Designing a minibinder for ferrous iron transport protein A

The target is ferrous iron transport protein A from Rhodococcus sp. D2-41.

Target sequence: MNLPRRRGGTGLAAAQVGVLVRLGAVEVDGTERLRLAEFGLRPGAVVTVLSHTAGGGRLVGFGANRIVLDRRTAGRLTVEGVA

Starting binder: EELEEFKDLPPEEFERYMLELMVEVMDALEKLSEKLEKKGIEADPIGVLLETEDGKGIPFFMAFFSKYTPELQEEARRTIDEAVKRFVERKKAQ

Co-folded model of the target and the binder:
């Protein structure tokens, strides 16, 4: 499977701004994964990167929620496809 | 409190302000993390969540870190409050 490489990096960090994508495996350790799941960032979630931050983070929208994720964490949220 | 000064903005403009503020809060928390690392406290921010009820309520910020301690919780809350105050004052001066 060839994953999209649009912005440098992997996973959600490489997703195109404005494009709905579906999360796959969340490849962070258990503590971080549990916290992400608490606000809905789990496999199957449909999300969109809305912008980048100056520090390399990603502003992500999903449903009524908005979250800024650091670049490392955004890169570990895999994208299983365009939704 | 301080964000209520913006509650009369058109919804799209209010959201744009809140998204801008989210980025500034994350930047402030990253700087806090750097300061705490010099004290031997590892606390990397994972994210900052913005949530509103029905899109019109006053949003609340929740910061998430790789580790939690009482010291981190208090420092993060203070850092968020300070960032919000700076943002509000800057927007009022414009």
């Amino acid at each position: 499977m060839n994953l999209p490489r649009r912005r440098g990096g992997t996973g959600l960090a490489a997703a195109q701004v404005g494009v709905l994508v579906r999360l796959g495996a969340v490849e962070v350790d258990g503590t971080e994964r549990l916290r992400l799941a608490e606000f809905g960032l789990r496999p199957g979630a449909v999300v969109t990167v809305l912008s980048h931050t100056a520090g390399g983070g990603r502003l992500v929208g999903f449903g009524a929620n908005r979250i800024v994720l650091d670049r490392r964490t955004a890169g570990r949220l895999t994208v299983e496809g365009v939704a | 409190e301080e964000l209520e000064e913006f509650k009369d903005l058109p919804p799209e403009e209010f959201e744009r302000y809140m998204l801008e503020l989210m980025v500034e809060v994350m930047d402030a928390l990253e700087k806090l993390s750097e300061k705490l690392e010099k004290k031997g406290i590892e606390a990397d921010p994972i994210g900052v969540l913005l949530e509103t009820e029905d899109g019109k309520g006053i949003p609340f910020f929740m910061a998430f870190f790789s580790k939690y301690t009482p010291e981190l919780q208090e420092e993060a809350r203070r850092t968020i409050d300070e960032a919000v105050k700076r943002f509000v004052e800057r927007k009022k001066a414009q």

All structures and binding effects here are computed estimates that still await experimental testing.

Q: Would Met22→Tyr, in the binder's second helix, hurt its grip on the target?

A: Yes, it is predicted to weaken binding. Met22 rests against the target's Leu59, Arg66, Ile67 and Val68, whereas the mutant has no reliable modelled pose. A rigid aromatic ring may fit this surface less easily than flexible methionine.

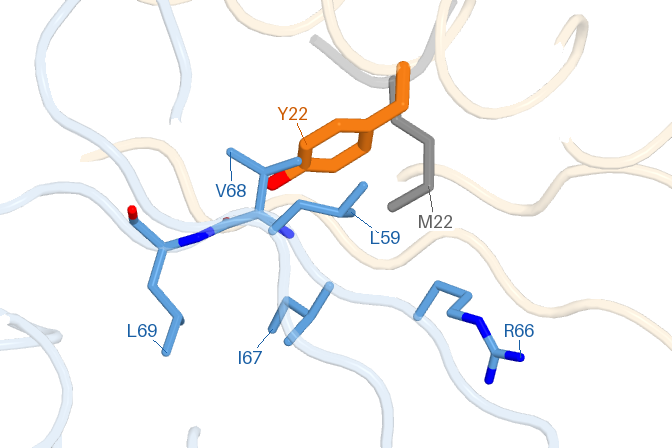
Met22→Tyr overlaid on the earlier pose, with the old side chain gray, the new one orange and target Leu59 and Arg66 to Leu69 blue. In every panel, a dashed line is a polar contact in that particular model; the text goes by what most predictions agree on, which may be fewer bonds.

Q: Is Gly47→Ile, in the binder's first strand, predicted to improve on the starting design?

A: Yes, greatly, and this mutant becomes the current lead. Glycine only grazes the target's Val68 and Leu69, while isoleucine packs against target Leu36. Elsewhere, binder Asp27 meets target Ala54, and binder Leu50 loses its backbone hydrogen bond to target Arg66. Isoleucine probably helps by burying hydrophobic surface and favoring a strand shape.

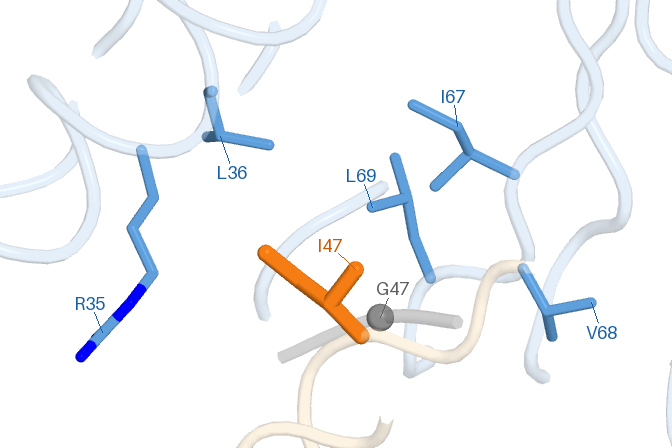
Gly47→Ile with target Arg35, Leu36 and Ile67 to Leu69.

Q: I'm considering ordering Met22→Ala. Should it bind better or worse than the current lead?

A: Much worse, by prediction. Alanine keeps only a faint touch on target Val68 out of methionine's broad contact, and binder Glu15 loses its salt bridge to target Arg66. New salt bridges from binder Glu42 and Asp44 to target Arg76 apparently cannot make up for the lost packing.

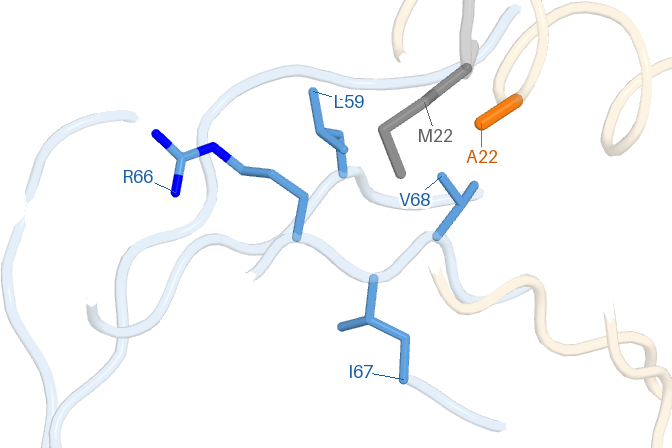
Met22→Ala with target Leu59, Arg66, Ile67 and Val68.

Q: Would Glu51→Trp, in the loop after the binder's first strand, loosen its hold?

A: Yes, predicted binding falls sharply, and the mutant has no dependable pose. Glu51 has no consistent target contact in the current lead, so the contacts do not explain the loss.

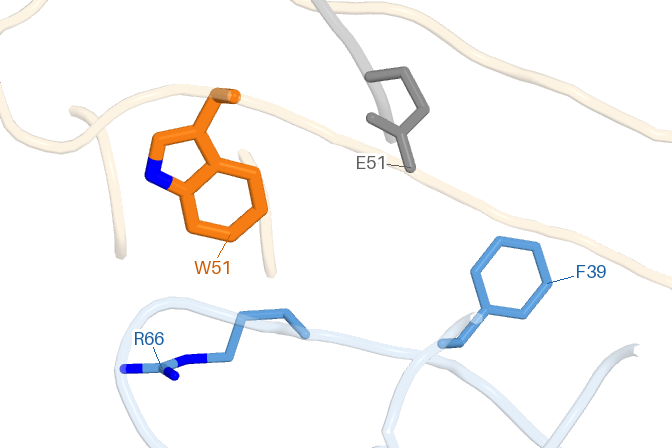
Glu51→Trp overlaid on the earlier pose, with target Phe39 and Arg66.

Q: Does Phe64→Trp, in the binder's second strand, improve on the current lead?

A: No, it is a predicted step backward. Phenylalanine lies against the target's Arg35 and Phe39; tryptophan keeps Arg35 but trades Phe39 for Glu32. Among other shifts, binder Asp44 gains a salt bridge to target Arg76 and binder Glu15 loses its own to target Arg66. The larger ring may sit less comfortably along this target helix.

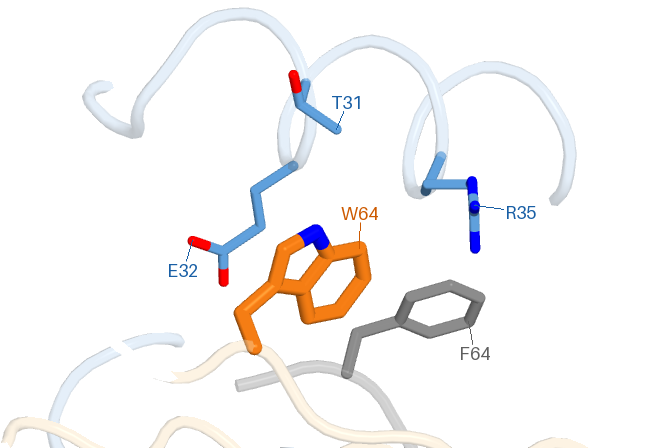
Phe64→Trp, with the old binder overlaid on the new pose, beside target Thr31, Glu32 and Arg35.

Q: If I order Val48→Ile, in the first strand, should I expect better or worse binding?

A: Far worse, according to the prediction. Val48 forms a backbone hydrogen bond with target Val68, pairing the two proteins' strands. Isoleucine loses that bond and only brushes target Ile67 and Val68. Even one extra carbon may be enough to disturb the pairing.

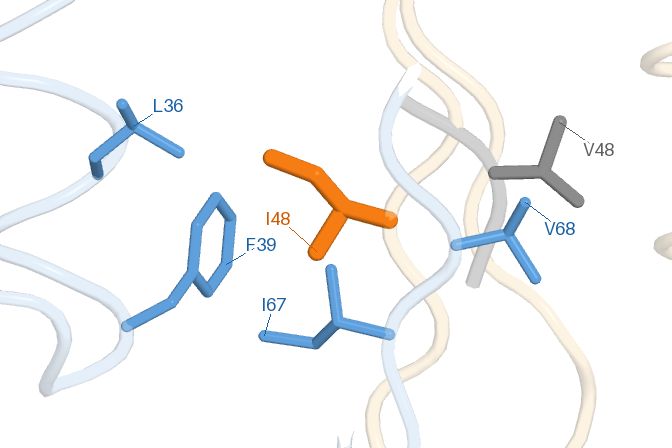
Val48→Ile with target Leu36, Phe39, Ile67 and Val68.

Q: Would Ile47→Tyr hurt the binder's grip?

A: Yes, it is predicted to weaken it greatly. Tyrosine keeps isoleucine's contact with target Leu36 and adds Phe39 and Ile67, and nearby binder residues gain contacts too. These gains do not explain the outcome, though a bulky ring with a polar tip may suit this hydrophobic patch poorly. Isoleucine stays.

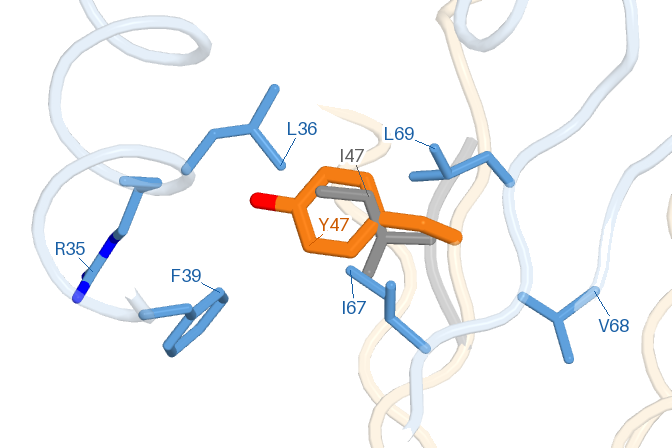
Ile47→Tyr with target Arg35, Leu36, Phe39 and Ile67 to Leu69.

Q: Is Leu19→Lys, in the second helix, an improvement on the current lead?

A: No, it is a large predicted setback. Leucine nestles against the target's Leu59 and Arg66, while the lysine mutant finds no convincing pose. Lysine probably gives up hydrophobic packing while placing a positive charge beside the positive arginine.

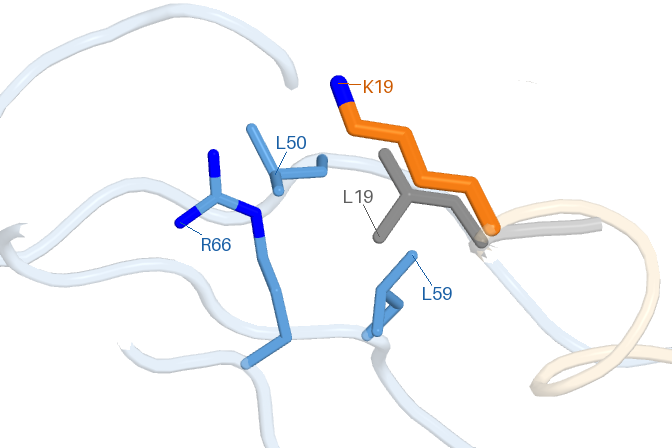
Leu19→Lys with target Leu50, Leu59 and Arg66.

Q: What about ordering Leu49→Glu, in the first strand: better or worse?

A: Much worse, in the computed comparison. Leu49 packs against target Phe39, and with glutamate the binder cannot be placed reliably. Burying a carboxylate against an aromatic ring is costly, which is the likely problem.

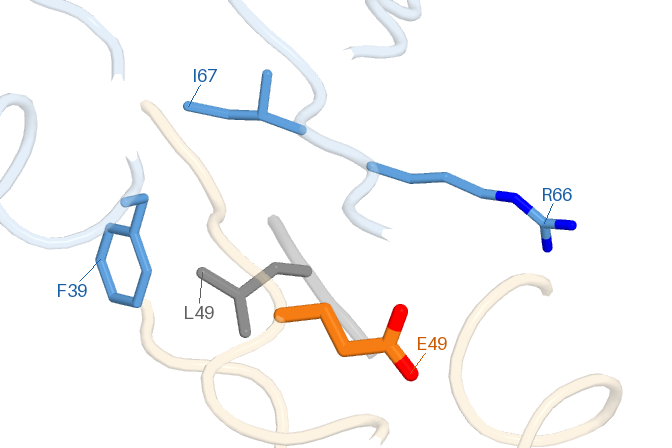
Leu49→Glu with target Phe39, Arg66 and Ile67.

Q: Would Met26→Leu, in the second helix, weaken binding?

A: Yes, severely, by prediction. Met26 reaches the target's Thr53, Val68 and Leu69, but the mutant gives no trustworthy pose. Both side chains are hydrophobic, so shape probably matters: leucine is shorter and branched, and may not follow the same path.

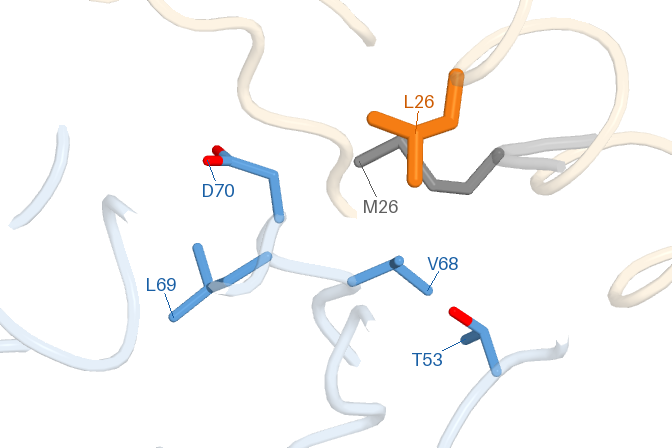
Met26→Leu with target Thr53, Val68, Leu69 and Asp70.

Q: Does Asp44→Asn, in the first strand, improve on the current lead?

A: Yes, predicted binding improves, and the mutation is kept alongside Gly47→Ile. Aspartate has no stable contact, while asparagine lightly touches the target's Glu32, Asp70, Arg72, Thr73 and Arg76. Binder Glu42 now packs on target Arg72 and forms a salt bridge with Arg76, and binder Ile46 meets target Ile67, though binder Asp27 stops packing on target Ala54. Removing a negative charge near Glu32 and Asp70 may let the strand settle closer.

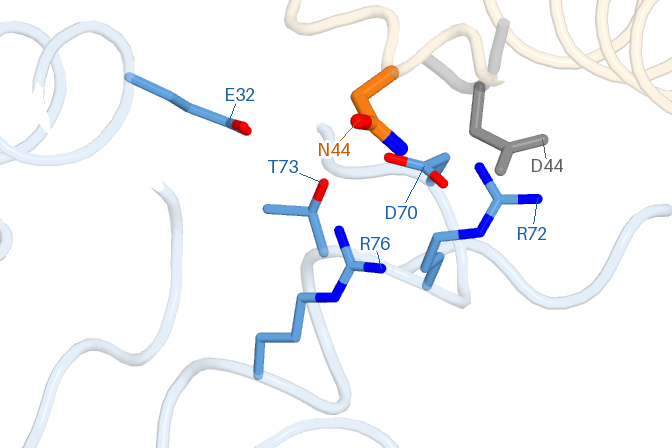
Asp44→Asn, with the old binder overlaid on the new pose, beside target Glu32, Asp70, Arg72, Thr73 and Arg76.

Q: I'm weighing an order for the loop mutant Glu51→Arg. Would it bind better or worse?

A: Neither; it is predicted to be about the same, so the current lead stands. Glu51 by now packs against target Ala64 and makes a backbone hydrogen bond to target Asn65, and arginine does both. Neither contact needs a particular charge, which may be why the reversal is tolerated.

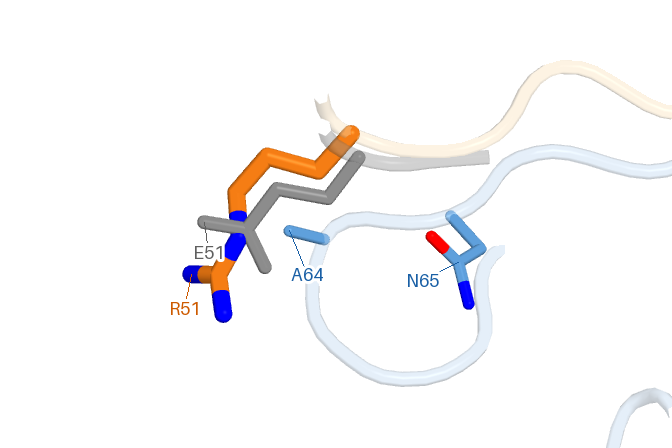
Glu51→Arg with target Ala64 and Asn65.

Q: Would Glu51→Trp hurt the grip now that the binder carries Asn44?

A: No, predicted binding holds steady, and Glu51 is retained. Tryptophan still packs against target Ala64 and hydrogen bonds to its backbone instead of to Asn65, while other packing contacts come and go. This same mutation fared very badly before Asp44→Asn, so its effect appears to depend on the rest of the design.

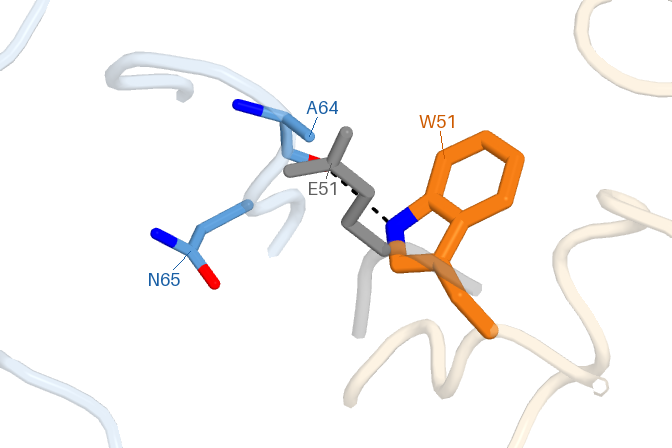
Glu51→Trp with target Ala64 and Asn65.

Q: Is Glu42→Ile, in the loop before the first strand, an advance on the current lead?

A: No, it is predicted to be a step back. Glutamate forms salt bridges with the target's Arg72 and Arg76, whereas isoleucine just skims Arg72. Binder Leu19 gains contact with target Leu59, but the lost charge pairing probably matters more.

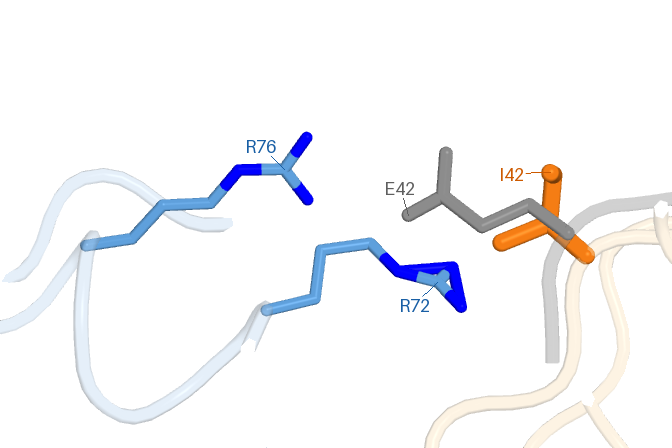
Glu42→Ile with target Arg72 and Arg76.

Q: Before I order Asp27→Leu, in the second helix, should it bind better or worse?

A: Predicted binding drops steeply. Aspartate hydrogen bonds to the backbone of target Ala54, which leucine can only lean against. Binder Glu30 also loses its hydrogen bond to the backbone of target Gly57. This target loop seems to need polar partners, and a new contact between binder Leu49 and target Arg66 does not compensate.

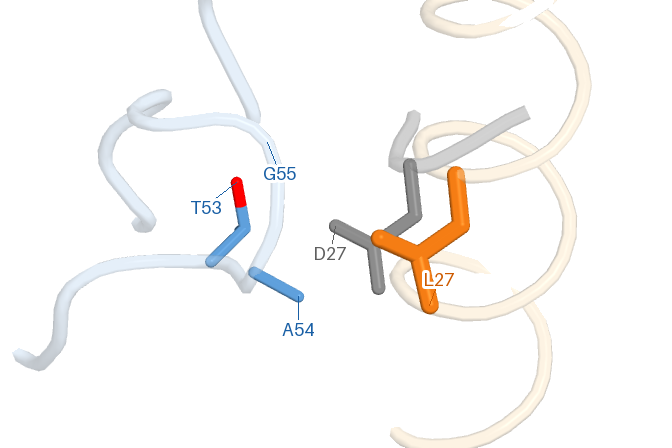
Asp27→Leu with target Thr53, Ala54 and Gly55.

Q: Would Met22→Thr loosen the binder's hold?

A: Yes, predicted binding is far weaker. Methionine spans the target's Arg66 and Val68, while threonine reaches only Val68. Together with the alanine and tyrosine mutants, this suggests that the position needs both length and flexibility.

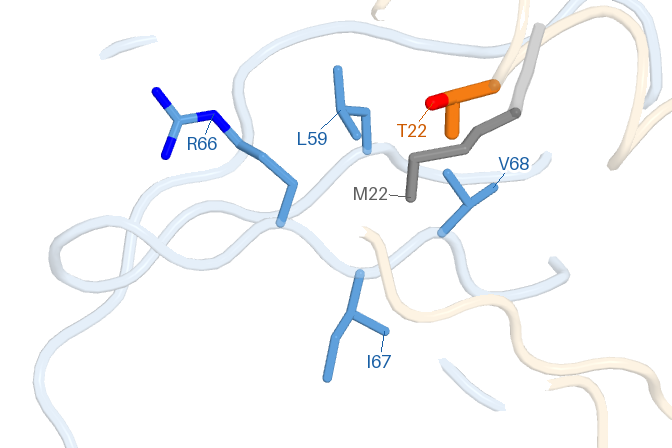
Met22→Thr with target Leu59, Arg66, Ile67 and Val68.

Q: Does Pro45→Phe, in the first strand, improve on the current lead?

A: Yes, it is a predicted improvement and is kept. Proline packs against target Asp70, whereas phenylalanine makes a backbone hydrogen bond to it. Binder Leu19 and Val23 gain contact with target Leu59, and binder Glu30 with Asp70, while binder Ile46 leaves target Glu32 and Ile67. Proline lacks a backbone NH, so the benefit may come more from removing it than from adding an aromatic ring.

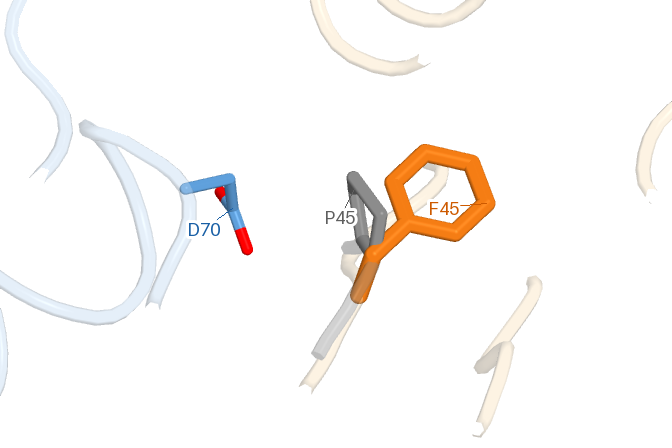
Pro45→Phe with target Asp70.

The best design overall carries Asp44→Asn/Pro45→Phe/Gly47→Ile. It is predicted to bind far better than the starting binder, with a confidently modelled interface.

Final binder: EELEEFKDLPPEEFERYMLELMVEVMDALEKLSEKLEKKGIEANFIIVLLETEDGKGIPFFMAFFSKYTPELQEEARRTIDEAVKRFVERKKAQ

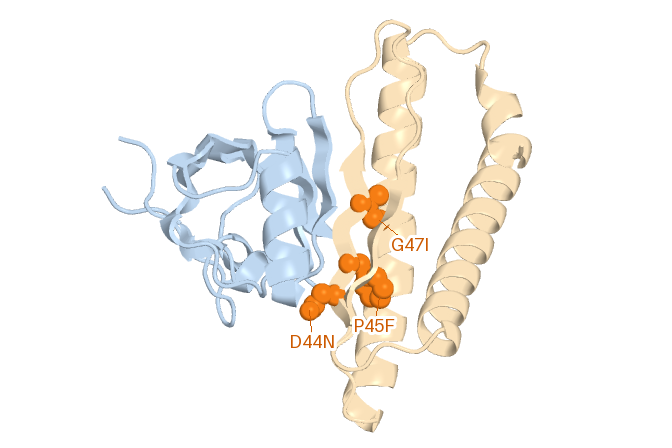
The final complex, with the target pale blue, the binder pale orange and the side chains that differ from the start as orange spheres.

Q: What does this target want from a binder?

A: The predictions favor a strand that pairs with the target's Arg66 to Asp70. In the final model, binder Phe45, Ile47 and Leu49 make the backbone hydrogen bonds, while Ile46, Val48 and Leu50 pack against the hydrophobic patch of target Leu36, Phe39, Ile67 and Leu69. This pairing is shifted by one residue from the start, so individual side-chain roles depend on the pose. Medium-sized hydrophobic residues are favored at binder positions 47 to 49, along with neutral asparagine at 44, phenylalanine over proline at 45, and phenylalanine over tryptophan at 64.

On the binder's second helix, the predictions favor Leu19 against target Leu59 and Arg66, and flexible methionines at 22 and 26 over target Val68. Around the edges they favor acidic side chains, with binder Asp27 at the backbone of target Ala54 and binder Glu42 by target Arg72 and Arg76. Binder position 51 is permissive once Asn44 is present. The changes to avoid, as modelled, are charges at 19 or 49, glycine or tyrosine at 47, extra bulk at 48, shorter or stiffer replacements for the two methionines, and hydrophobic residues at 27 or 42.